# A minibinder against nucleoside 2-deoxyribosyltransferase

The starting design was an 87-residue minibinder, modelled with its fourth helix lying across a mostly helical face of nucleoside 2-deoxyribosyltransferase from Azonexus caeni.

Target: MKVFLGGTCNESTWRAHLIPELEEAGIEYFNPVREDYGREHQEEEIRQREEACDVLLYVLTPEIAGYLSIAEAVEDSIKRPAKTVFSVCQEVNMHADGGGVTTLEFSESQWRSLQAVGAMVTRNGAQFVAFGDIVSACRKVEPTMSGNCRPVRVE

Starting design: GEDEEDEELEEELEELIEELAEKHGKDEETVKKAAEIVLKESDGDYSLAIAAARYLDEYPEDFDDDDPESGLMKFMAWAQQNDAKNN

Structure prediction before any mutation:
Amino acid sequence: MKVFLGGTCNESTWRAHLIPELEEAGIEYFNPVREDYGREHQEEEIRQREEACDVLLYVLTPEIAGYLSIAEAVEDSIKRPAKTVFSVCQEVNMHADGGGVTTLEFSESQWRSLQAVGAMVTRNGAQFVAFGDIVSACRKVEPTMSGNCRPVRVE
Amino acid sequence: GEDEEDEELEEELEELIEELAEKHGKDEETVKKAAEIVLKESDGDYSLAIAAARYLDEYPEDFDDDDPESGLMKFMAWAQQNDAKNN
Repeated sequence: MKVFLGGTCNESTWRAHLIPELEEAGIEYFNPVREDYGREHQEEEIRQREEACDVLLYVLTPEIAGYLSIAEAVEDSIKRPAKTVFSVCQEVNMHADGGGVTTLEFSESQWRSLQAVGAMVTRNGAQFVAFGDIVSACRKVEPTMSGNCRPVRVE
Repeated sequence: GEDEEDEELEEELEELIEELAEKHGKDEETVKKAAEIVLKESDGDYSLAIAAARYLDEYPEDFDDDDPESGLMKFMAWAQQNDAKNN
């Protein structure tokens, strides 16, 4: 099983929190986040999203509004509902210069809008889950191409 | 769409911003800010910015003057849902 780690990219930390859980569960993943993002990375991301990954995960966190990720989550919930998992974190802690911690959160209006997006994703037949339930949601997705193959974990 | 099509859409967007500001008694800069967010996030897609402005006009309850991004979140989902439904 391989999971596409879509969603909020810029300065987000949610992937760092999820990846250890995926690895412990023996779940492979594709992380599209790159410092030197270019056309060849975009083409690889498309192949991973459309062909290689069994689960298309989109996680939104408050560092940015995430308009592109919203569009991608809705698109995949229509085209690939059985593979699509959407999750929204209300708040995150950000580490400031000097080691302080700042909490960043979606506004009440943004949170309500994102719940409405989650309802739309659900009506299309995809999963809208809390962040803590992502691994469980991934396990509900059956690999369409895997047969008897299992992913090999790399430590 | 090439440069000529973008210029026509840019003019349409500017007229729409002025119309919506007058219609809703809003500051033109507030309506313009919503359109500019869409242009920035869509890498200059004027058709999408026009659609966003028309969505906010039709569904003003989704538009929060203190947080215009919340309505745009719903717009992005709605636009993608309708695009896929028509295709």

The binder's Asp64 and Asp67, in the loop before helix 4, hydrogen-bonded to a polar patch formed by the target's Ser107, Ser109 and Gln110. Along the helix, Met73 nestled among the target's Ala65, Ile70, Phe106 and Leu114, and Ala84 reached the target's Ile78. The target's Tyr67 lay between helix 4 and the binder's Ile37 and Glu41 on helix 2.

All structures and effects on binding here were computed, not measured. Each design was made from, and compared with, the best one so far, called the working design.

## The C-terminal half of helix 4

Gln81Val on the binder sent predicted binding sharply down. Gln81 had rested against the target's Ile78 and Met120 while hydrogen-bonding to Asn124, and the variant could not be placed reliably. Valine is shorter, has no polar tip and is less suited to helices, any of which may have mattered.

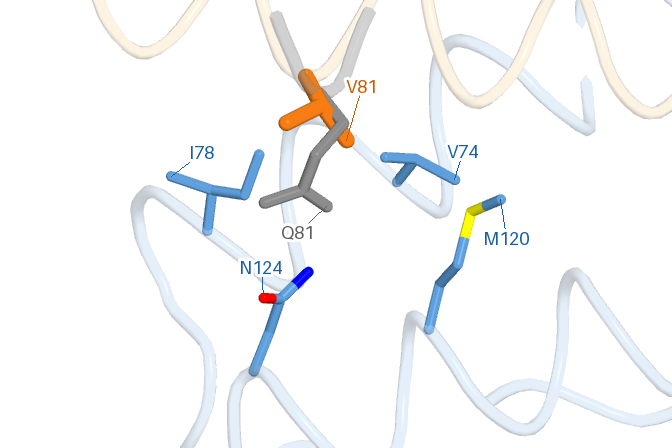
Gln81Val near the target's Val74, Ile78, Met120 and Asn124, with the old side chain gray, the new one orange and target residues blue. The close-ups each come from a single predicted structure, whose polar contacts are dashed; some don't hold up in repeat predictions, and the text doesn't count them.

With Asp67Glu, Ala77Pro and Ala84Leu, the binder's engagement likely faded a great deal. No trustworthy arrangement emerged to replace Asp67's hydrogen bonds or the alanines' snug contacts. Ala77 had faced the target's Val117 and Met120 from mid-helix, where proline disrupts backbone hydrogen bonding. That made it a natural suspect, though its effect was not isolated.

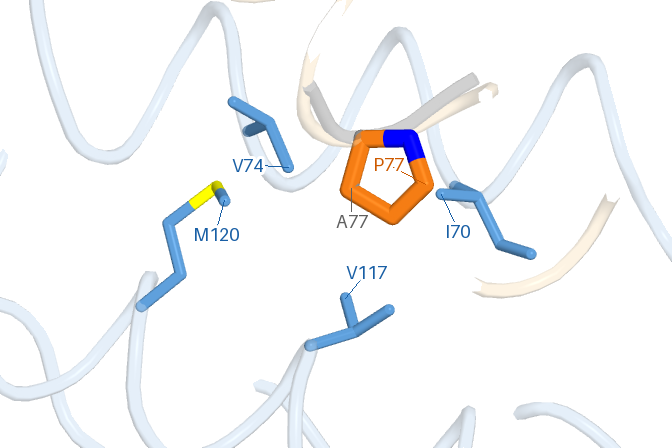
Ala77Pro, with the variant laid onto the earlier design's pose, near the target's Ile70, Val74, Val117 and Met120.

With Gln80Lys, predicted binding came out weaker than for the working design. The binder's Gln80 had lain against the target's Ala71, Val74 and Glu75, and the variant's position was uncertain. Lysine might have paired with Glu75, but a long, charged side chain probably fitted poorly beside the two nonpolar residues.

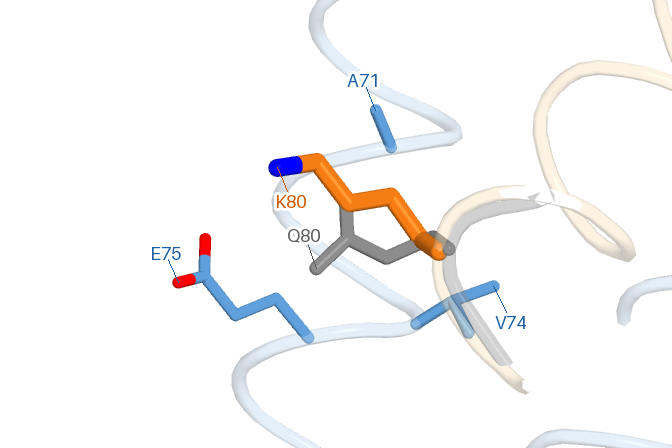
Gln80Lys beside the target's Ala71, Val74 and Glu75.

## Along the contact face of helix 4

Leu72Val and Lys74Leu together made a better predicted binder, which became the working design. Val72 kept leucine's contact with the target's Tyr67, and the binder's Met73 now reached that ring too. Leu74 stayed against the target's Ser113 but gave up lysine's contact with Ala116. Removing a charge from the interface or letting the helix settle differently could have helped, but neither substitution was tested alone.

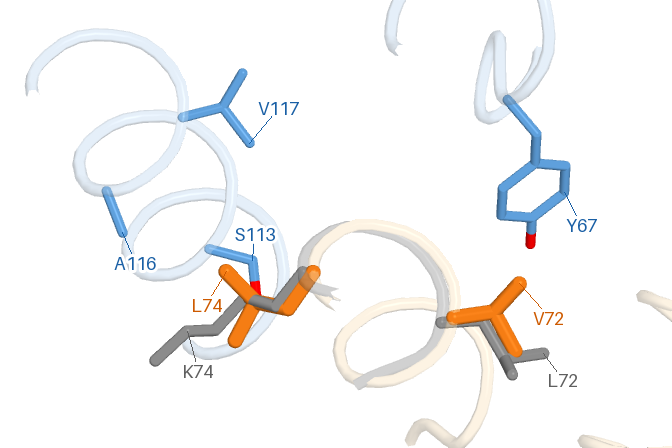
Lys74Leu and Leu72Val with the target's Tyr67, Ser113, Ala116 and Val117.

The combination of Asp67Lys, Met76Lys and Gln81Leu was predicted to bind far more loosely, and it yielded no dependable model of the complex. It reversed the charge on the binder's loop, put a charge where Met76 had touched the target's Tyr67, and removed the amide that bonded to Asn124. Each was a plausible liability.

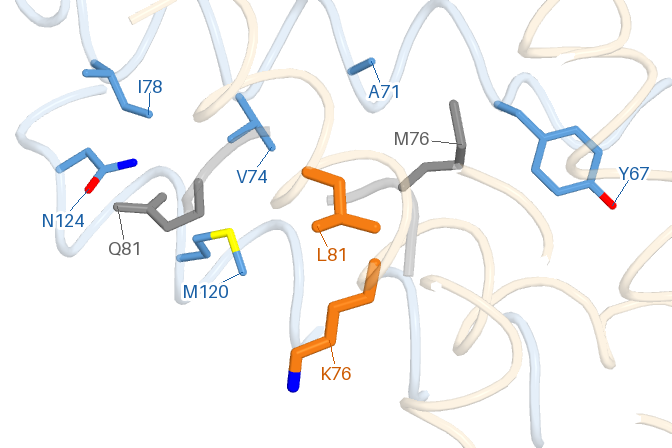
Gln81Leu and Met76Lys, with the variant laid onto the earlier design's pose, near the target's Tyr67, Ala71, Val74, Ile78, Met120 and Asn124.

Gln80Ala raised predicted binding and was carried forward. Alanine kept the contacts with the target's Ala71 and Val74, while Glu75 was now met by the binder's Ala84 instead. Taken with the lysine result, this suggested that position 80 suited a small, nonpolar, helix-favoring residue that let the two surfaces sit close.

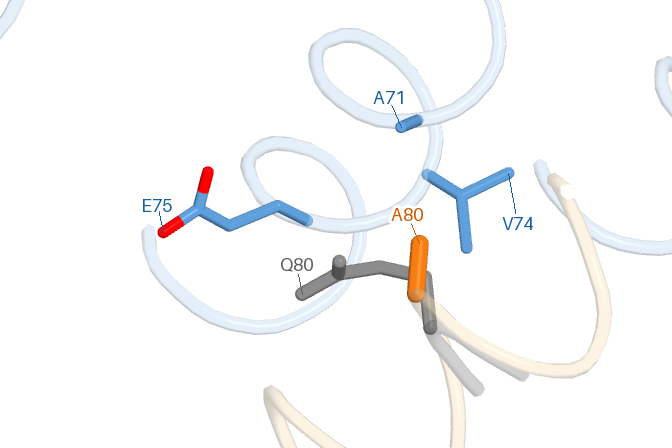
Gln80Ala facing the target's Ala71, Val74 and Glu75.

With Leu74Phe, Gln81Glu and Ala84Ser, engagement likely fell steeply. Phe74 shifted from the target's Ser113 to Ala116 and Met120, and the binder's Met73 also lost Ser113. Ser84 held on to the target's Ile78 but not Glu75. Glu81 kept glutamine's contacts and added a salt bridge to the target's Arg123, a reminder that an attractive new interaction need not improve a design overall.

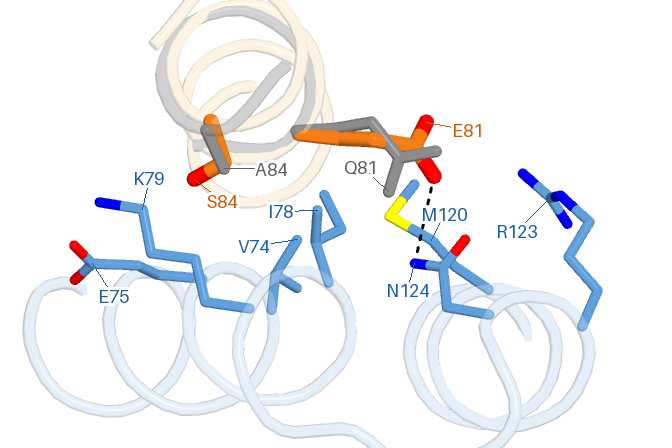
Gln81Glu and Ala84Ser among the target's Val74, Glu75, Ile78, Lys79, Met120, Arg123 and Asn124.

## Around the loop and the first turns of helix 4

With Ile37Arg and Asp67Thr, predicted binding came out much weaker. On helix 2, Arg37 still touched the target's Tyr67, but the binder's Glu69 lost its hydrogen bond to that residue. In the loop, threonine traded aspartate's bonds to the target's Ser107 and Gln110 for one to Ser109. Disturbing either polar arrangement could have been costly.

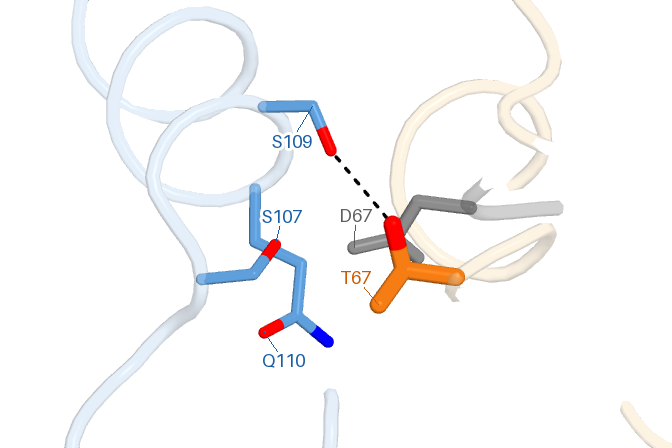
Asp67Thr beside the target's Ser107, Ser109 and Gln110.

Ser70Ala gave an about equivalent predicted binder, and the working design kept serine. Alanine lay against the target's Ser109 and Gln110 just as serine had. The hydrogen bond to Ser113 survived because it used the binder's backbone, so the hydroxyl appeared dispensable.

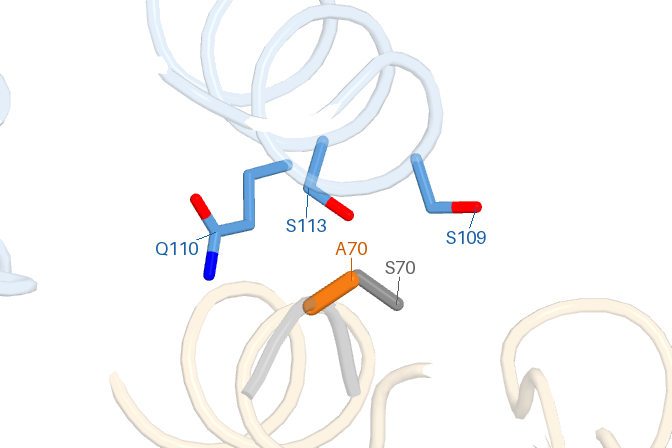
Ser70Ala with the target's Ser109, Gln110 and Ser113.

A design carrying Glu69Trp, Ser70His and Met73Tyr probably bound far more loosely than the working design. Its placement on the target was unresolved. The binder's flexible Met73 had fitted among the target's Ile70, Phe106 and Leu114, and rigid rings there and at nearby positions may have crowded this closely fitted region.

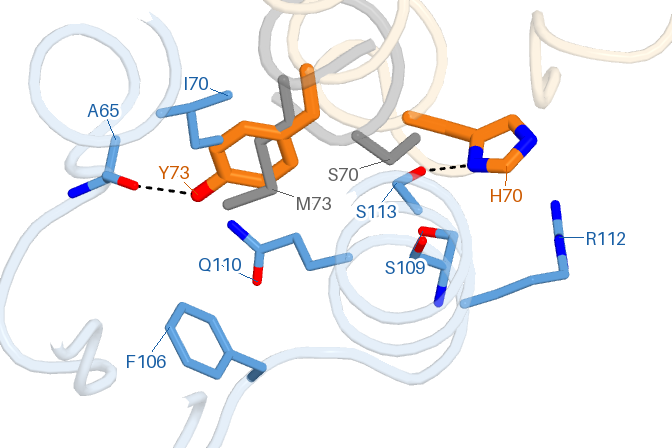
Met73Tyr and Ser70His near the target's Ala65, Ile70, Phe106, Ser109, Gln110, Arg112 and Ser113.

Asp65Glu, Val72Leu and Leu74Val on the binder brought predicted binding down. Loop position 65 had no lasting contact in either form, Leu72 still met the target's Tyr67, and Val74 still met Ser113. The contacts did not explain the decline, though valine's lower helix propensity at position 74 may have contributed.

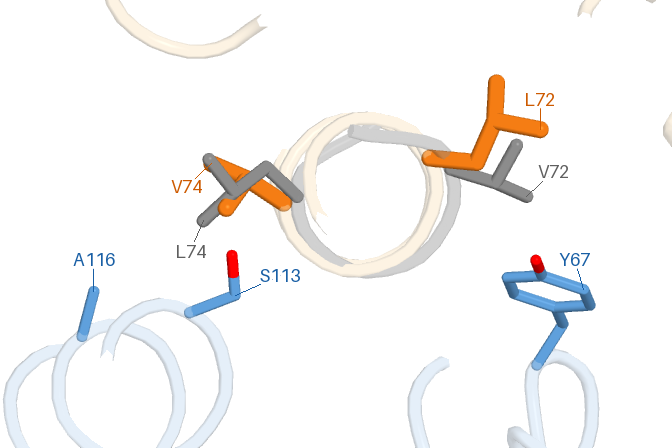
Leu74Val and Val72Leu with the target's Tyr67, Ser113 and Ala116.

## The middle of helix 4 and its flanks

The Ala77Lys variant's engagement likely weakened greatly, and no convincing bound arrangement was found. The binder's alanine had set its methyl group against the target's Val117 and Met120. Lysine presumably brought too much bulk, along with a charge, to that nonpolar surface. Here a substitution that suits helices still fared badly, pointing to the fit against the target.

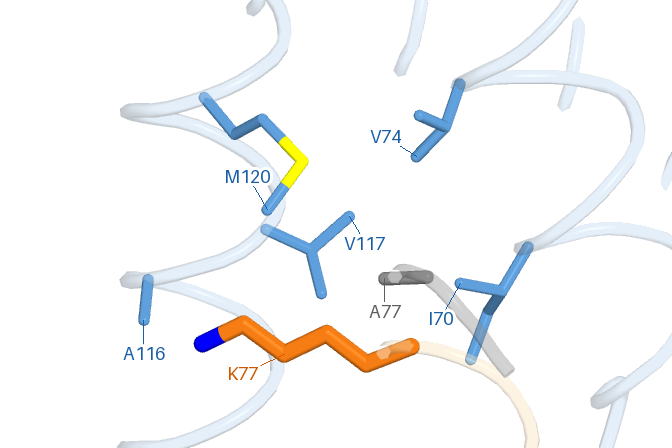
Ala77Lys near the target's Ile70, Val74, Ala116, Val117 and Met120.

With Ile37Val, Leu74Asn and Asn87Asp, predicted binding was far weaker. Val37 still touched the target's Tyr67, Asn74 added a hydrogen bond to Ser113, and the terminal Asp87 formed a salt bridge with Lys79. These gains did not account for the result. Exposed polar pairs compete with water, and may not have repaid the loss of nonpolar bulk at binder positions 37 and 74.

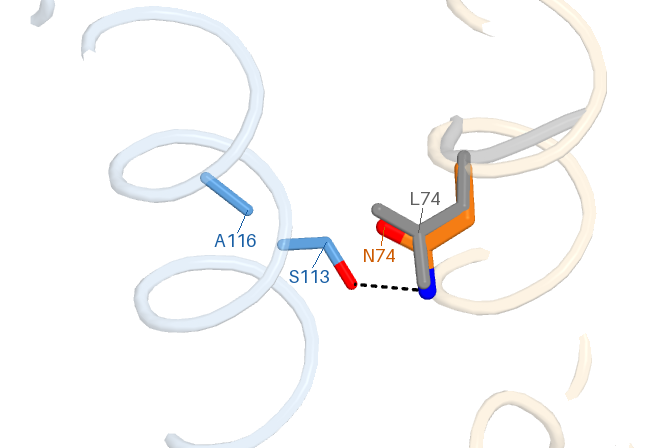
Leu74Asn beside the target's Ser113 and Ala116.

## The target's Tyr67 and the neighboring polar patch

Lys26Phe, Glu69Ala and Asn82Gln made a better predicted binder, and all were carried forward. At the start of helix 4, Ala69 gave up glutamate's hydrogen bond to the target's Tyr67 but still touched that residue and gained Gln110. That bond was evidently not essential. Binder positions 26, in a loop, and 82, on helix 4, had no persistent target contact before or after, but could have acted through the fold, so the credit could not be assigned.

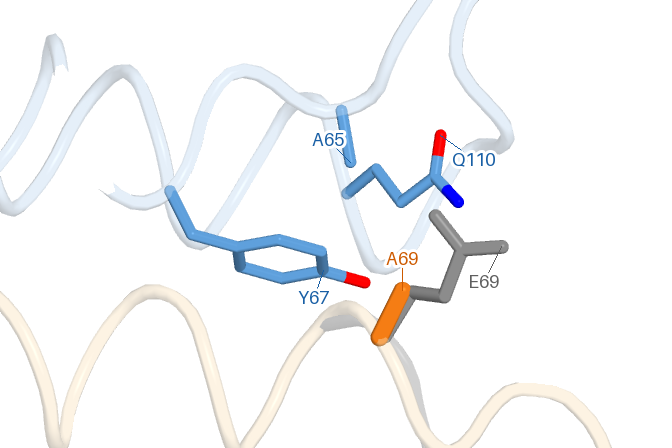
Glu69Ala with the target's Ala65, Tyr67 and Gln110.

The Ile37Met and Val72Tyr design was probably much looser in its binding than the working design. Tyr72 contacted the target's Tyr67, but Met37 only grazed it and the binder's Ala69 lost it altogether. The added ring may have pushed apart the small cluster of side chains that had cradled the tyrosine.

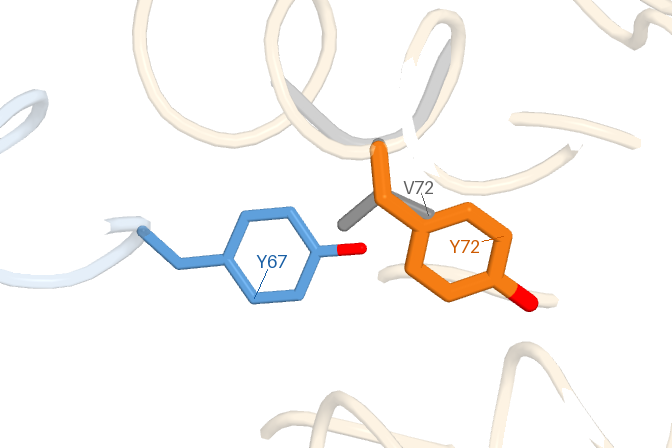
Val72Tyr beside the target's Tyr67.

Asp67Ala on the binder lowered predicted binding steeply. The hydrogen bonds to the target's Ser107 and Gln110 vanished, leaving alanine just brushing Ser109. The binder's Asp64 gained a salt bridge to Arg112 but stopped resting against Ser109, and Ala69 came away from the target's Tyr67. This lone substitution suggested that the aspartate anchored the loop and helped position the helix, consistent with the poor showing of every design that replaced it.

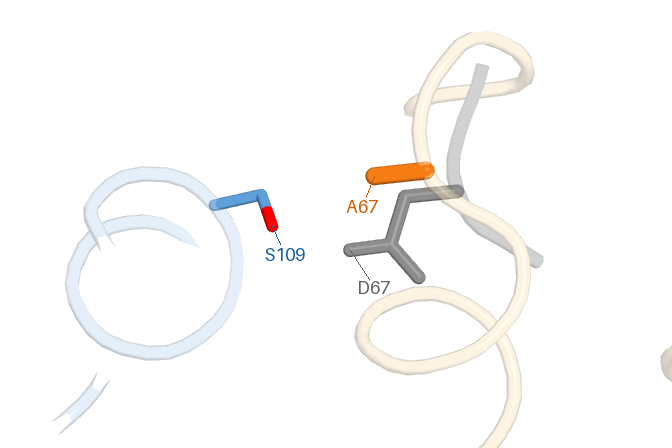
Asp67Ala near the target's Ser109, with the old binder laid onto the new pose.

## The assembled interface

The best design overall carried Lys26Phe, Glu69Ala, Leu72Val, Lys74Leu, Gln80Ala and Asn82Gln. It was predicted to bind far better than the starting design, with a confidently modelled interface.

Final design: GEDEEDEELEEELEELIEELAEKHGFDEETVKKAAEIVLKESDGDYSLAIAAARYLDEYPEDFDDDDPASGVMLFMAWAAQQDAKNN

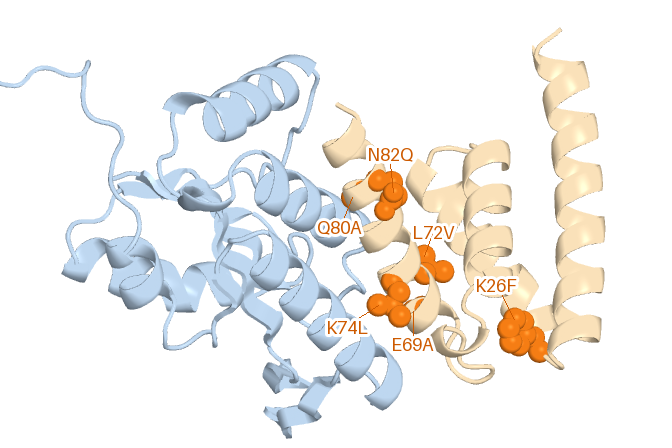
The whole final complex, with the target pale blue, the binder pale orange and side chains that differ from the start as orange spheres.

Against this target, the predictions favor a close-fitting helix with polar anchors at both ends. Single substitutions support keeping the binder's Asp67 against the target's Ser107 and Gln110, and Gln81 against Ile78, Met120 and Asn124. Between them, they favor alanine at binder positions 77 and 80, facing the target's Val117, Met120, Ala71 and Val74. Position 70 accepts serine or alanine.

With less certainty, because these changed only in combinations, the predictions favor the binder's Met73 in the hollow by the target's Phe106 and Leu114, Leu74 against Ser113, and Ala84 against Ile78. Around the target's Tyr67, they favor the nonpolar, nonaromatic set of Ile37, Ala69, Val72 and Met76. They argue against long charged side chains on the tight helical face, proline within the helix, large rings near its start, and trading a snug fit for extra polar contacts at the rim.